The target is a RelE/ParE family toxin from a type II toxin-antitoxin system of Photobacterium leiognathi. Its binding site is a mostly helical surface that mixes hydrophobic side chains with polar and charged ones.

Target sequence: MSNTVFYTKTFNNTVDERINHLSQWNDKNSVIDKILTLIGKFEDNVTANPTMYAISPELLDIGHSGVRVFKHDGFKVLYKYDDVDNTIHALLLISDKQDLVKSLIEHCLIYR

The binder is a nanobody of 116 residues, with this starting sequence: QVQLVESGGGLVQPGGRLRLSCAASGFKSKNYLVQWYRQSPGTERELVAAIILGVGITDYGDSVKGRFTISRDNAKTTVYLEMNSLKPEDTATYYCSAYKDGKYYWGRGTQVTVSS

Predicted starting complex, target first:
Amino acid sequence: MSNTVFYTKTFNNTVDERINHLSQWNDKNSVIDKILTLIGKFEDNVTANPTMYAISPELLDIGHSGVRVFKHDGFKVLYKYDDVDNTIHALLLISDKQDLVKSLIEHCLIYR
Amino acid sequence: QVQLVESGGGLVQPGGRLRLSCAASGFKSKNYLVQWYRQSPGTERELVAAIILGVGITDYGDSVKGRFTISRDNAKTTVYLEMNSLKPEDTATYYCSAYKDGKYYWGRGTQVTVSS
């Protein structure tokens, strides 16, 4: 049985936000292609080994257990792994410069 | 080799509906941009709808919002364009396009004709 990746609405919103931000200085289709290449690397790594990446101590400290962080090429993907049904849920795409806690609050993951 | 094959075009009366299909093969990943374009003789190609395949984010041209829906199958090998409330001005050749790794890929097109 292989691991399956699901993308939350919040994740898709953060992808769209990143595309719009980067498209201010770059061709939009090129930006989309680069972000999708990043997402593909995320998928390849987490489907092969869902627990390869550490659980975030920052998010655990504020009551969000089990959130892991994939880092690549100046970006982070926050995800959870459910080992009962072998599912991976991508929660946020953020840049390395974005605060994990602030990003979760802005997308209502902590308070909703 | 990457291939895109459109199907589902045809003749329909105003107010009718059609579903176009774009079967994609030859990509290593399901994470690429798929777009539907259309073109009438003597006009420039117009973006109709787009879907970021893997994640499912969609977008539409202003002239088709609320009437057309882009979607994909569960295997993410086929992209659909559901066209409702069709108008004569929707008459065009519809092209499926993919953008991946800095390259555009195009299908041969499928004709949609809306006339009374």
């Amino acid at each position: 049985m292989s691991n399956t990746v699901f993308y939350t609405k919040t994740f898709n919103n953060t992808v769209d936000e990143r595309i719009n931000h980067l498209s201010q200085w770059n061709d939009k289709n090129s930006v989309i292609d680069k972000i999708l290449t990043l997402i593909g690397k995320f998928e390849d790594n987490v489907t092969a080994n869902p627990t390869m990446y550490a659980i975030s101590p920052e998010l655990l400290d504020i009551g969000h257990s089990g959130v892991r962080v994939f880092k690549h090429d100046g970006f982070k993907v926050l995800y959870k792994y459910d080992d009962v049904d072998n599912t991976i849920h991508a929660l946020l795409l953020i840049s390395d410069k974005q605060d994990l806690v602030k990003s979760l609050i802005e997308h209502c993951l902590i308070y909703r | 080799q990457v291939q895109l094959v459109e199907s589902g075009g045809g003749l329909v009366q105003p107010g009718g509906r059609l579903r176009l299909s774009c079967a994609a093969s030859g990509f290593k990943s399901k994470n690429y941009l798929v777009q539907w374009y259309r073109q009438s003789p003597g006009t420039e190609r117009e973006l109709v709808a787009a879907i970021i395949l893997g994640v499912g984010i969609t977008d539409y041209g202003d002239s088709v919002k609320g009437r057309f829906t882009i979607s994909r199958d569960n295997a993410k090998t086929t992209v659909y364009l559901e066209m409702n409330s069709l108008k004569p001005e929707d008459t065009a050749t519809y092209y499926c396009s993919a953008y991946k790794d800095g390259k555009y890929y195009w299908g041969r097109g499928t004709q949609v004709t809306v006339s009374s």

The site includes the target's Tyr7, on a strand, and helical residues from Phe11 to Ile19 and from Lys28 to Glu43. The nanobody meets it with its loops CDR1, CDR2 and CDR3. Numbering runs sequentially along each chain, without an antibody scheme.

All structures and binding effects here are computed, and none is measured. Each trial applies substitutions chosen by a script to the best design so far, called the baseline.

What happens on changing the binder's asparagine 31 to alanine and tyrosine 99 to phenylalanine? Asn31, in CDR1, rests on target Leu36 and hydrogen bonds to Glu43. Tyr99, in CDR3, lies against target Asn29 and Asp33 and hydrogen bonds to Ser30.

Prediction: Computed binding is about level, and the starting design remains the baseline. Both substitutions remove hydrogen bonding groups, but the variant cannot be placed reliably on the target, so contacts offer no explanation.

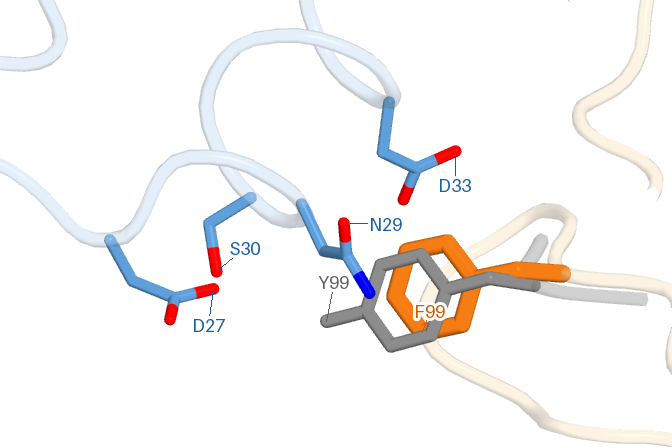
Tyrosine 99 to phenylalanine, with the old side chain gray, the new one orange, and target residues including Asn29, Ser30 and Asp33 blue. Throughout, dashed lines are the polar contacts of just the one model drawn; the text goes by what most predictions agree on, which may be fewer bonds.

What if tyrosine 99 to phenylalanine comes with valine 55 to isoleucine? In CDR2, the binder's Val55 touches target Tyr7 and makes a backbone hydrogen bond to Asn12.

Prediction: Predicted affinity rises, and this becomes the baseline. Ile55 keeps those contacts and also reaches target Val15, while Phe99 stays against target Asn29 and Asp33 without the Ser30 bond. Isoleucine's extra carbon may fill hydrophobic space, though either substitution could be responsible.

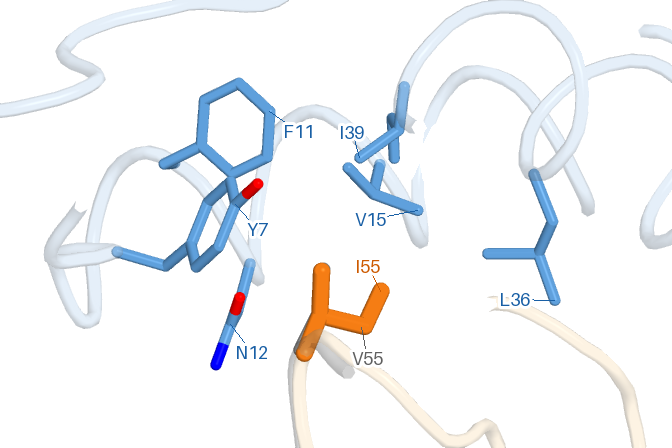
Valine 55 to isoleucine, near target Tyr7, Asn12 and Val15.

How about asparagine 31 to serine, phenylalanine 99 to tyrosine and lysine 100 to arginine? Asn31 meets target Leu36 and Glu43, Phe99 covers target Asn29 and Asp33, and Lys100 in CDR3 hydrogen bonds to target Thr37.

Prediction: The variant is a poorer predicted binder and is set aside. Arg100 forms salt bridges with target Glu43 and Asp44, Ser31 has a backbone bond to Glu43, and Tyr99 shifts to Asp33 and Leu36. Elsewhere, contacts with target Asn29, Ile32 and Asp33 disappear, which may outweigh the new charge pairs.

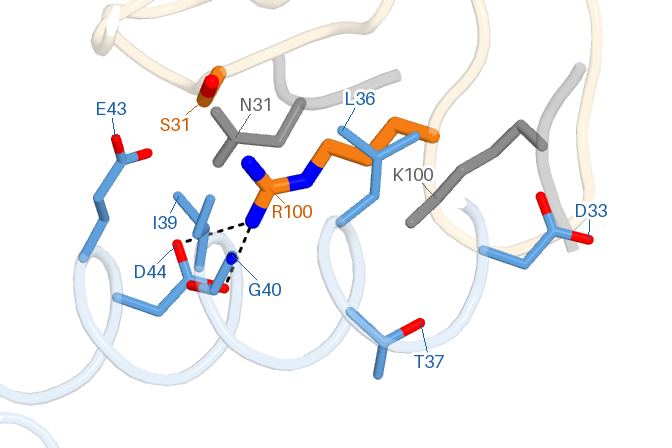
Asparagine 31 to serine and lysine 100 to arginine, with target Thr37, Glu43 and Asp44.

What does leucine 33 to phenylalanine do alone? This CDR1 leucine sits against target Asn29 and Ile32.

Prediction: Computed binding goes down, so leucine stays. The ring touches the same residues, leaving no obvious cause, although a broad, rigid group may fit this spot less comfortably.

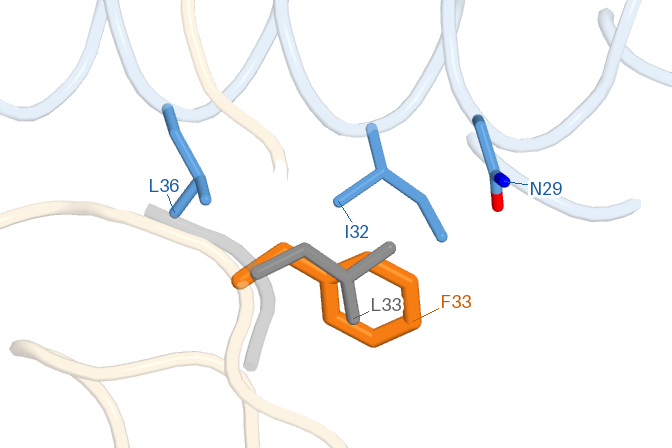
Leucine 33 to phenylalanine, beside target Asn29, Ile32 and Leu36.

Does changing isoleucine 57 to leucine matter? In the baseline, this CDR2 residue lies along target Asn12, Val15 and Asp16.

Prediction: Predicted affinity hardly moves, and the baseline stands. Leu57 has the same neighbours, though the binder's Asn31 slips off target Leu36. The position seems to accept either branching pattern.

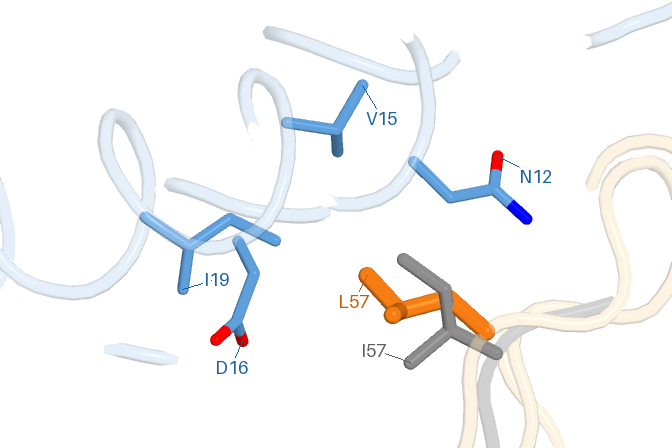
Isoleucine 57 to leucine, with target Asn12, Val15 and Asp16.

What follows from tyrosine 32 to phenylalanine together with phenylalanine 99 to tyrosine? The binder's Tyr32, in CDR1, only grazes target Leu36, while its Phe99 rests on target Asn29 and Asp33.

Prediction: Predicted affinity decreases, and neither is kept. Phe32 remains peripheral, Tyr99 regains the bond to target Ser30, and the binder's Asn31 loses its Leu36 packing. A hydroxyl must shed water to bond at an interface, so the restored bond may bring little benefit, but the two effects are not separated here.

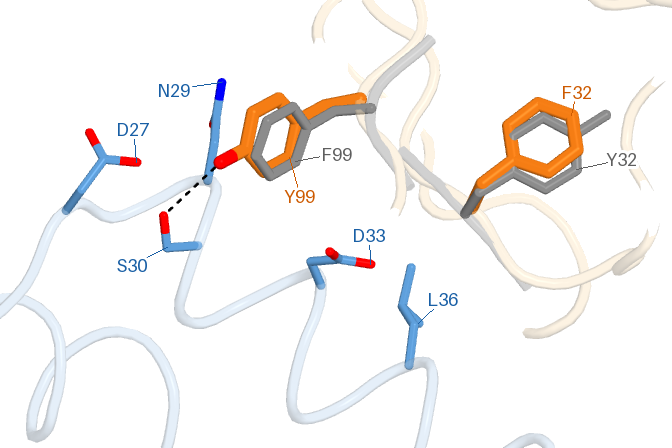
Phenylalanine 99 to tyrosine and tyrosine 32 to phenylalanine, with target Ser30, Asp33 and Leu36.

And phenylalanine 99 to asparagine? This replaces the binder's ring over target Asn29 and Asp33 with a small polar amide.

Prediction: Predicted affinity falls steeply, and Phe99 is retained. The model finds no dependable arrangement for the complex. As the only change, this suggests that the ring's broad surface matters even against polar neighbours.

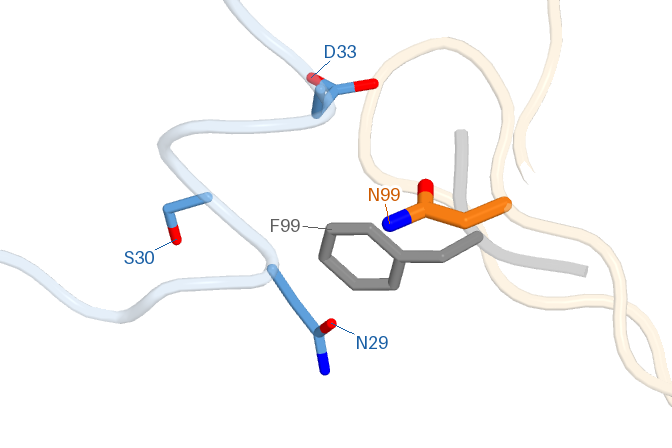
Phenylalanine 99 to asparagine, near target Asn29, Ser30 and Asp33.

What comes of glycine 54 to tryptophan, phenylalanine 99 to serine and aspartate 101 to histidine? Gly54 in CDR2 brushes target Tyr7, and Phe99 covers target Asn29 and Asp33. Asp101 in CDR3 makes a backbone hydrogen bond to that same Asp33, despite their shared negative charge.

Prediction: This is a far poorer predicted binder, and it is dropped. Its position on the target is uncertain. Losing the ring at 99 could be enough, so little can be said about the tryptophan or histidine.

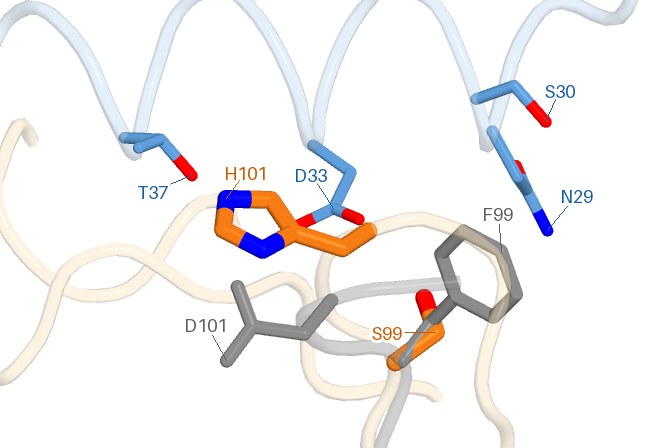
Aspartate 101 to histidine and phenylalanine 99 to serine, laid onto the earlier design's pose beside target Asn29, Asp33 and Thr37.

What about glycine 54 to alanine, isoleucine 57 to leucine and lysine 100 to arginine? Gly54 skims target Tyr7, Ile57 lies along target Asn12, Val15 and Asp16, and Lys100 bonds to target Thr37.

Prediction: Computed binding goes up sharply, and all three enter the baseline. Arg100 keeps the Thr37 bond, leans on target Leu36 and forms a salt bridge with Asp33. Ala54 lightly touches target Tyr7, Ile39 and Glu43, and Leu57 keeps the old contacts. The binder's Ile55 gains packing on target Phe11 and Asn12, and its Asn31 trades the Glu43 bond for one to the Leu36 backbone, while some packing on target Asn29 and Ile32 is lost.

Leu57 was neutral alone, which points toward the other two. Arginine plausibly suits the acidic helix and alanine may steady CDR2, but neither is isolated, and arginine also appeared in a combination that fared worse.

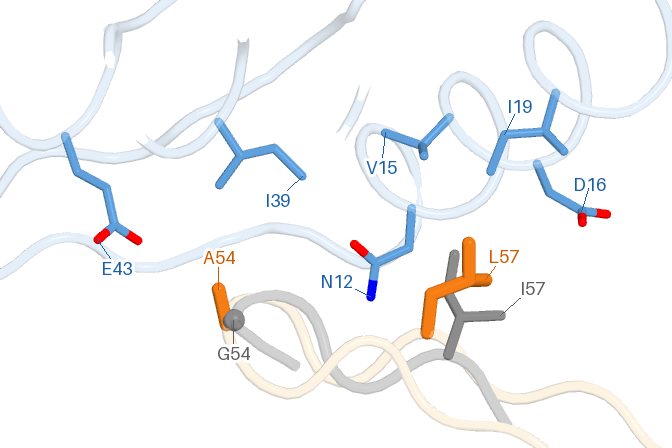
Isoleucine 57 to leucine and glycine 54 to alanine, with target Val15, Asp16, Ile39 and Glu43.

How does the binder respond to isoleucine 55 to threonine, phenylalanine 99 to isoleucine and tyrosine 104 to isoleucine? Ile55 now nestles among target Tyr7, Phe11, Asn12, Val15 and Ile39. Phe99 covers target Asn29, Ile32 and Asp33, and Tyr104 in CDR3 touches and hydrogen bonds to Asn29.

Prediction: Predicted affinity decreases greatly, leaving the baseline in place. Thr55 adds a hydrogen bond to target Asn12 but loses Phe11 and Val15. Ile99 merely grazes target Leu36, and Ile104 has no lasting contact. Lost packing in both loops is the likely cost.

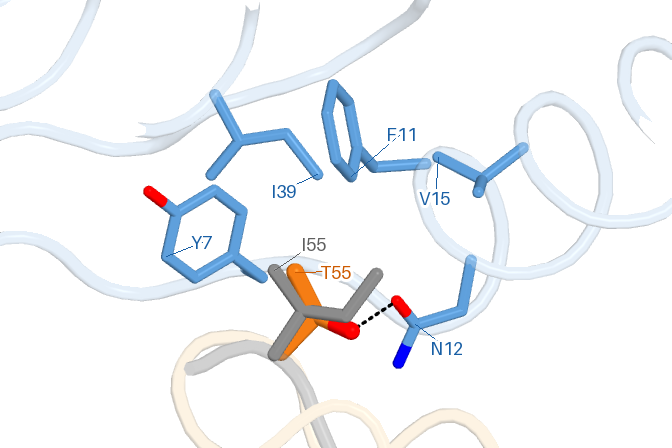
Isoleucine 55 to threonine, among target Tyr7, Phe11, Asn12, Val15 and Ile39.

What if the substitutions are isoleucine 52 to leucine, isoleucine 55 to tyrosine and arginine 100 to tryptophan? Ile52 in CDR2 lightly touches target Ile19, Leu36 and Ile39. Ile55 occupies the patch around target Phe11, and Arg100 meets target Asp33, Leu36 and Thr37.

Prediction: Computed binding goes down a long way, and the set is discarded. There is no trustworthy pose to inspect. Crowding at 55 and the loss of positive charge at 100 are both possible causes.

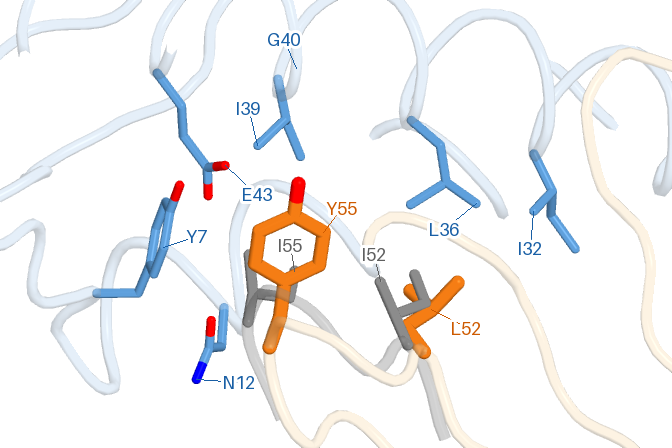
Isoleucine 55 to tyrosine and isoleucine 52 to leucine, near target Tyr7, Leu36 and Ile39.

What is the effect of tyrosine 32 to valine? The binder's tyrosine makes only glancing contact with target Leu36.

Prediction: Predicted affinity is essentially unchanged, and tyrosine stays. Valine touches Leu36 just as lightly, suggesting that this ring contributes little. That makes Tyr99 the likelier cause of the earlier decline when positions 32 and 99 changed together.

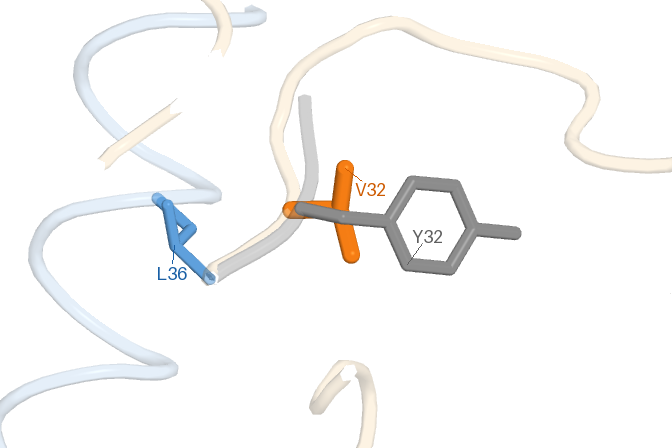
Tyrosine 32 to valine, next to target Leu36.

Where do leucine 33 to valine, phenylalanine 99 to proline and tyrosine 104 to methionine lead? The binder's Leu33 touches target Ile32, its Phe99 spans target Asn29, Ile32 and Asp33, and its Tyr104 bonds to Asn29.

Prediction: The result is a much poorer predicted binder, with no reliable placement, and it is not kept. Proline removes the ring at 99 and restricts the loop's backbone, making it a reasonable suspect, though the other substitutions may contribute.

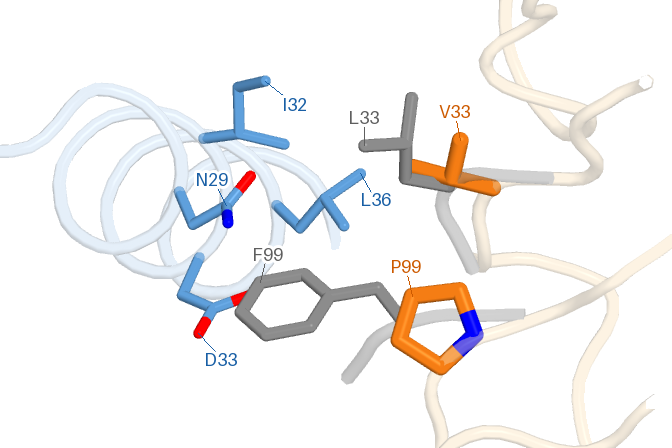
Phenylalanine 99 to proline and leucine 33 to valine, with target Asn29, Ile32 and Asp33.

How do isoleucine 55 to valine, arginine 100 to leucine and aspartate 101 to glutamate fare? Ile55 sits in the patch containing target Val15, Arg100 engages target Asp33, Leu36 and Thr37, and Asp101 has its backbone bond to Asp33.

Prediction: Predicted affinity falls heavily, so the baseline holds. Val55 no longer reaches target Val15, Leu100 finds no stable partner, and Glu101 loses the backbone bond. Other packing on target Leu36 and Ile32 goes too. Several losses probably add up.

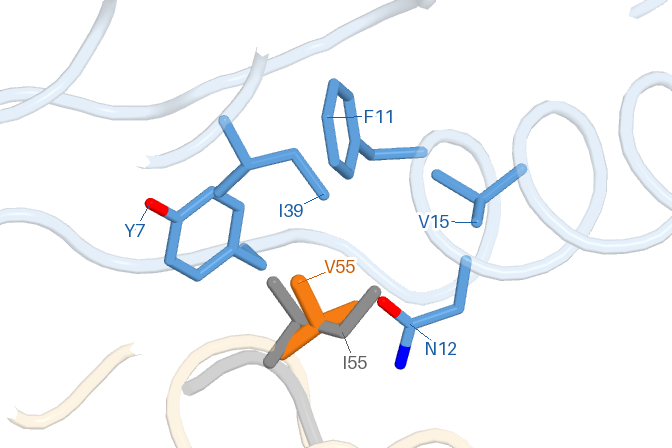
Isoleucine 55 to valine, with target Tyr7, Phe11, Val15 and Ile39.

What does asparagine 31 to serine do by itself? The binder's Asn31 currently rests on target Leu36 and hydrogen bonds to its backbone.

Prediction: Predicted affinity increases, and Ser31 joins the baseline. It hydrogen bonds to the backbone of both target Leu36 and Gly40, and the shorter side chain may fit closer to the helix. This substitution was earlier part of a losing set, a reminder that a group's result need not apply to each member.

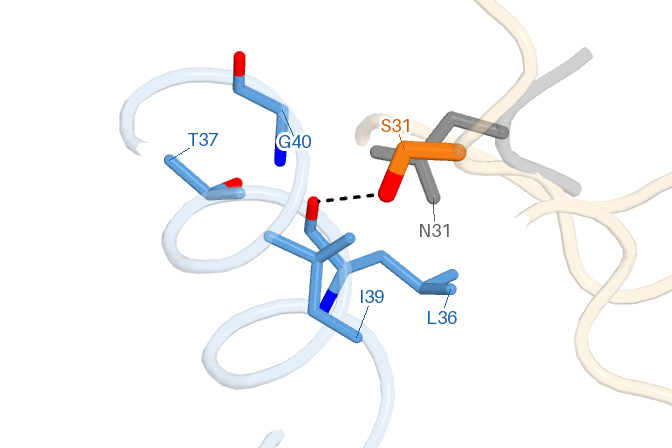
Asparagine 31 to serine, beside target Leu36 and Gly40.

What happens with lysine 30 to serine plus tyrosine 104 to threonine? The binder's Lys30, in CDR1, has no persistent contact, and its Tyr104 hydrogen bonds to target Asn29.

Prediction: Computed binding stays about the same, and neither is adopted. The binder's new Ser30 brushes target Glu43, and Thr104 lets go of Asn29. The bond from Ser31 to target Gly40 and the packing of Ile52 on target Leu36 also vanish, so these contacts appear dispensable.

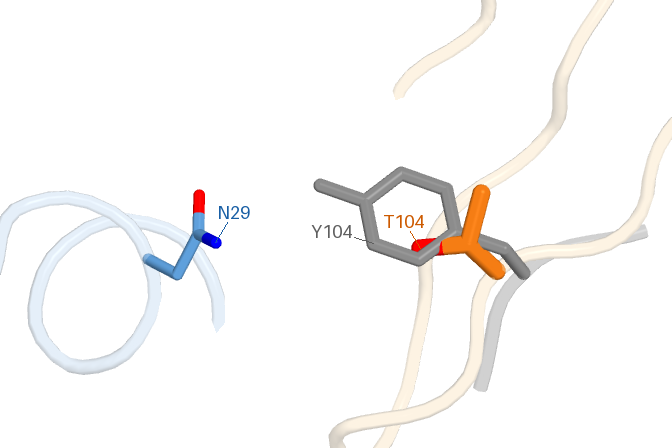
Tyrosine 104 to threonine, near target Asn29.

What about serine 31 to glycine, leucine 57 to phenylalanine and aspartate 101 to serine? Ser31 bonds to the target backbone at Leu36 and Gly40, Leu57 lies along target Asn12, Val15 and Asp16, and Asp101 bonds to target Asp33.

Prediction: Predicted affinity decreases sharply, and the baseline is unchanged. Gly31 only skims Leu36, and Phe57 keeps Asp16 alone. Ser101 preserves the backbone bond while removing the like charge, but any benefit seems to be swamped by the other changes.

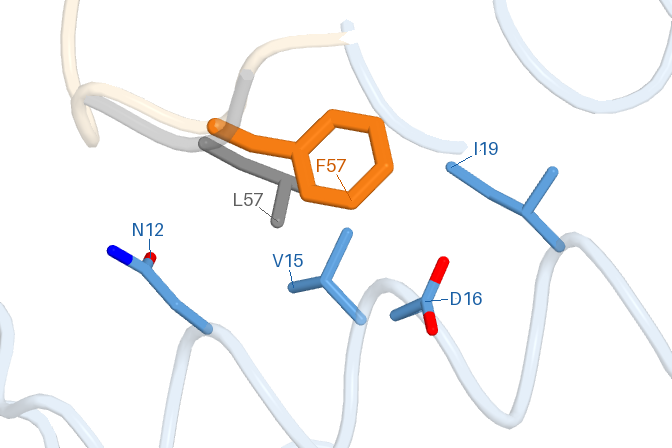
Leucine 57 to phenylalanine, with target Asn12, Val15 and Asp16.

Does tyrosine 104 to threonine matter on its own? The binder's tyrosine still hydrogen bonds to target Asn29.

Prediction: Predicted affinity holds steady, and tyrosine remains. Thr104 makes no consistent contact, while the binder's Phe99 picks up target Leu36. The Asn29 bond is apparently worth little, or is offset by that new packing.

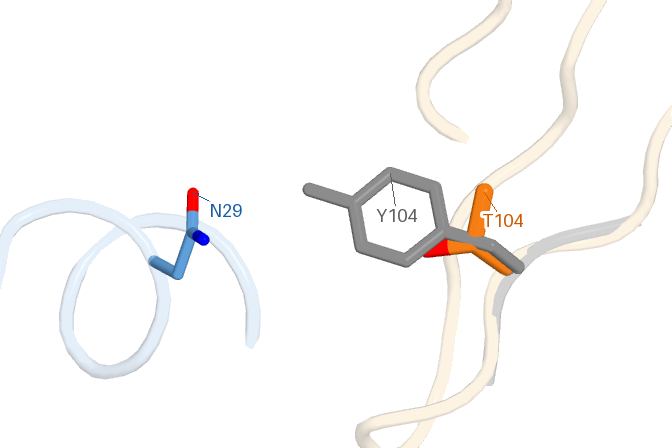
Tyrosine 104 to threonine as a single substitution, with target Asn29.

And if serine 31 to alanine accompanies tyrosine 104 to threonine? The binder's Ser31 bonds to the backbone of target Leu36 and Gly40, and its Tyr104 to target Asn29.

Prediction: Computed binding shows no clear change, and the baseline stays. Thr104 again sits out of contact, and Ala31 exchanges serine's bonds for packing against target Ile39. Since Thr104 alone was neutral, serine's advantage over asparagine may owe more to size than to hydrogen bonding. Alanine brought no evident gain in the first trial, however, so context may matter.

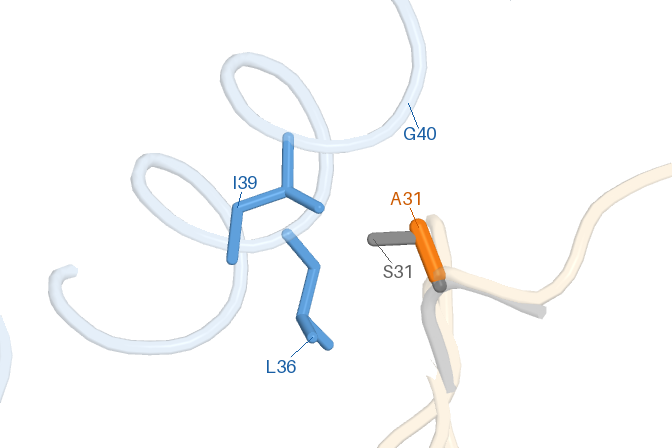
Serine 31 to alanine, near target Leu36, Ile39 and Gly40.

The best design overall is a far better predicted binder than the start, with a confidently modelled interface. It carries asparagine 31 to serine, glycine 54 to alanine, valine 55 to isoleucine, isoleucine 57 to leucine, tyrosine 99 to phenylalanine and lysine 100 to arginine.

Final sequence: QVQLVESGGGLVQPGGRLRLSCAASGFKSKSYLVQWYRQSPGTERELVAAIILAIGLTDYGDSVKGRFTISRDNAKTTVYLEMNSLKPEDTATYYCSAFRDGKYYWGRGTQVTVSS

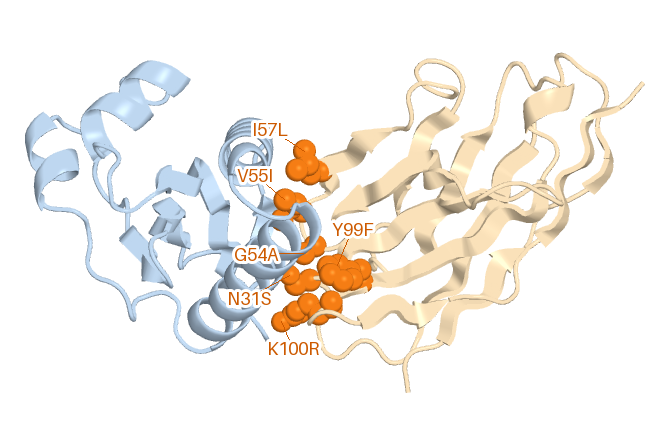
The final complex, with the target pale blue, the binder pale orange and side chains that differ from the start as orange spheres.

For this target, the predictions favor hydrophobic packing from both CDR2 and CDR3. In CDR2, that means isoleucine at 55, among target Tyr7, Phe11, Val15 and Ile39, and leucine or isoleucine at 57. In CDR3, it means phenylalanine at 99, over target Ile32 and Asp33, supported by backbone hydrogen bonds from the binder's Asp101 and Gly102 to Asp33.

They also favor a small serine or alanine at binder position 31 and leucine over phenylalanine at 33. Ala54 and Arg100 are best kept together, since their effects were never separated. In the final model Arg100 retains only its packing on target Leu36, so its salt bridge is an uncertain explanation. Binder positions 30, 32 and 104 look tolerant.

The clearest thing to avoid is losing the aromatic ring at 99, as every such variant has much lower predicted affinity. Polar or aromatic replacements at 55, a ring at 57 and hydrophobic replacements at 100 also look unfavorable, though they were tried only in combinations. On this surface, the predictions generally favor preserving close packing over trading it for an extra hydrogen bond or salt bridge.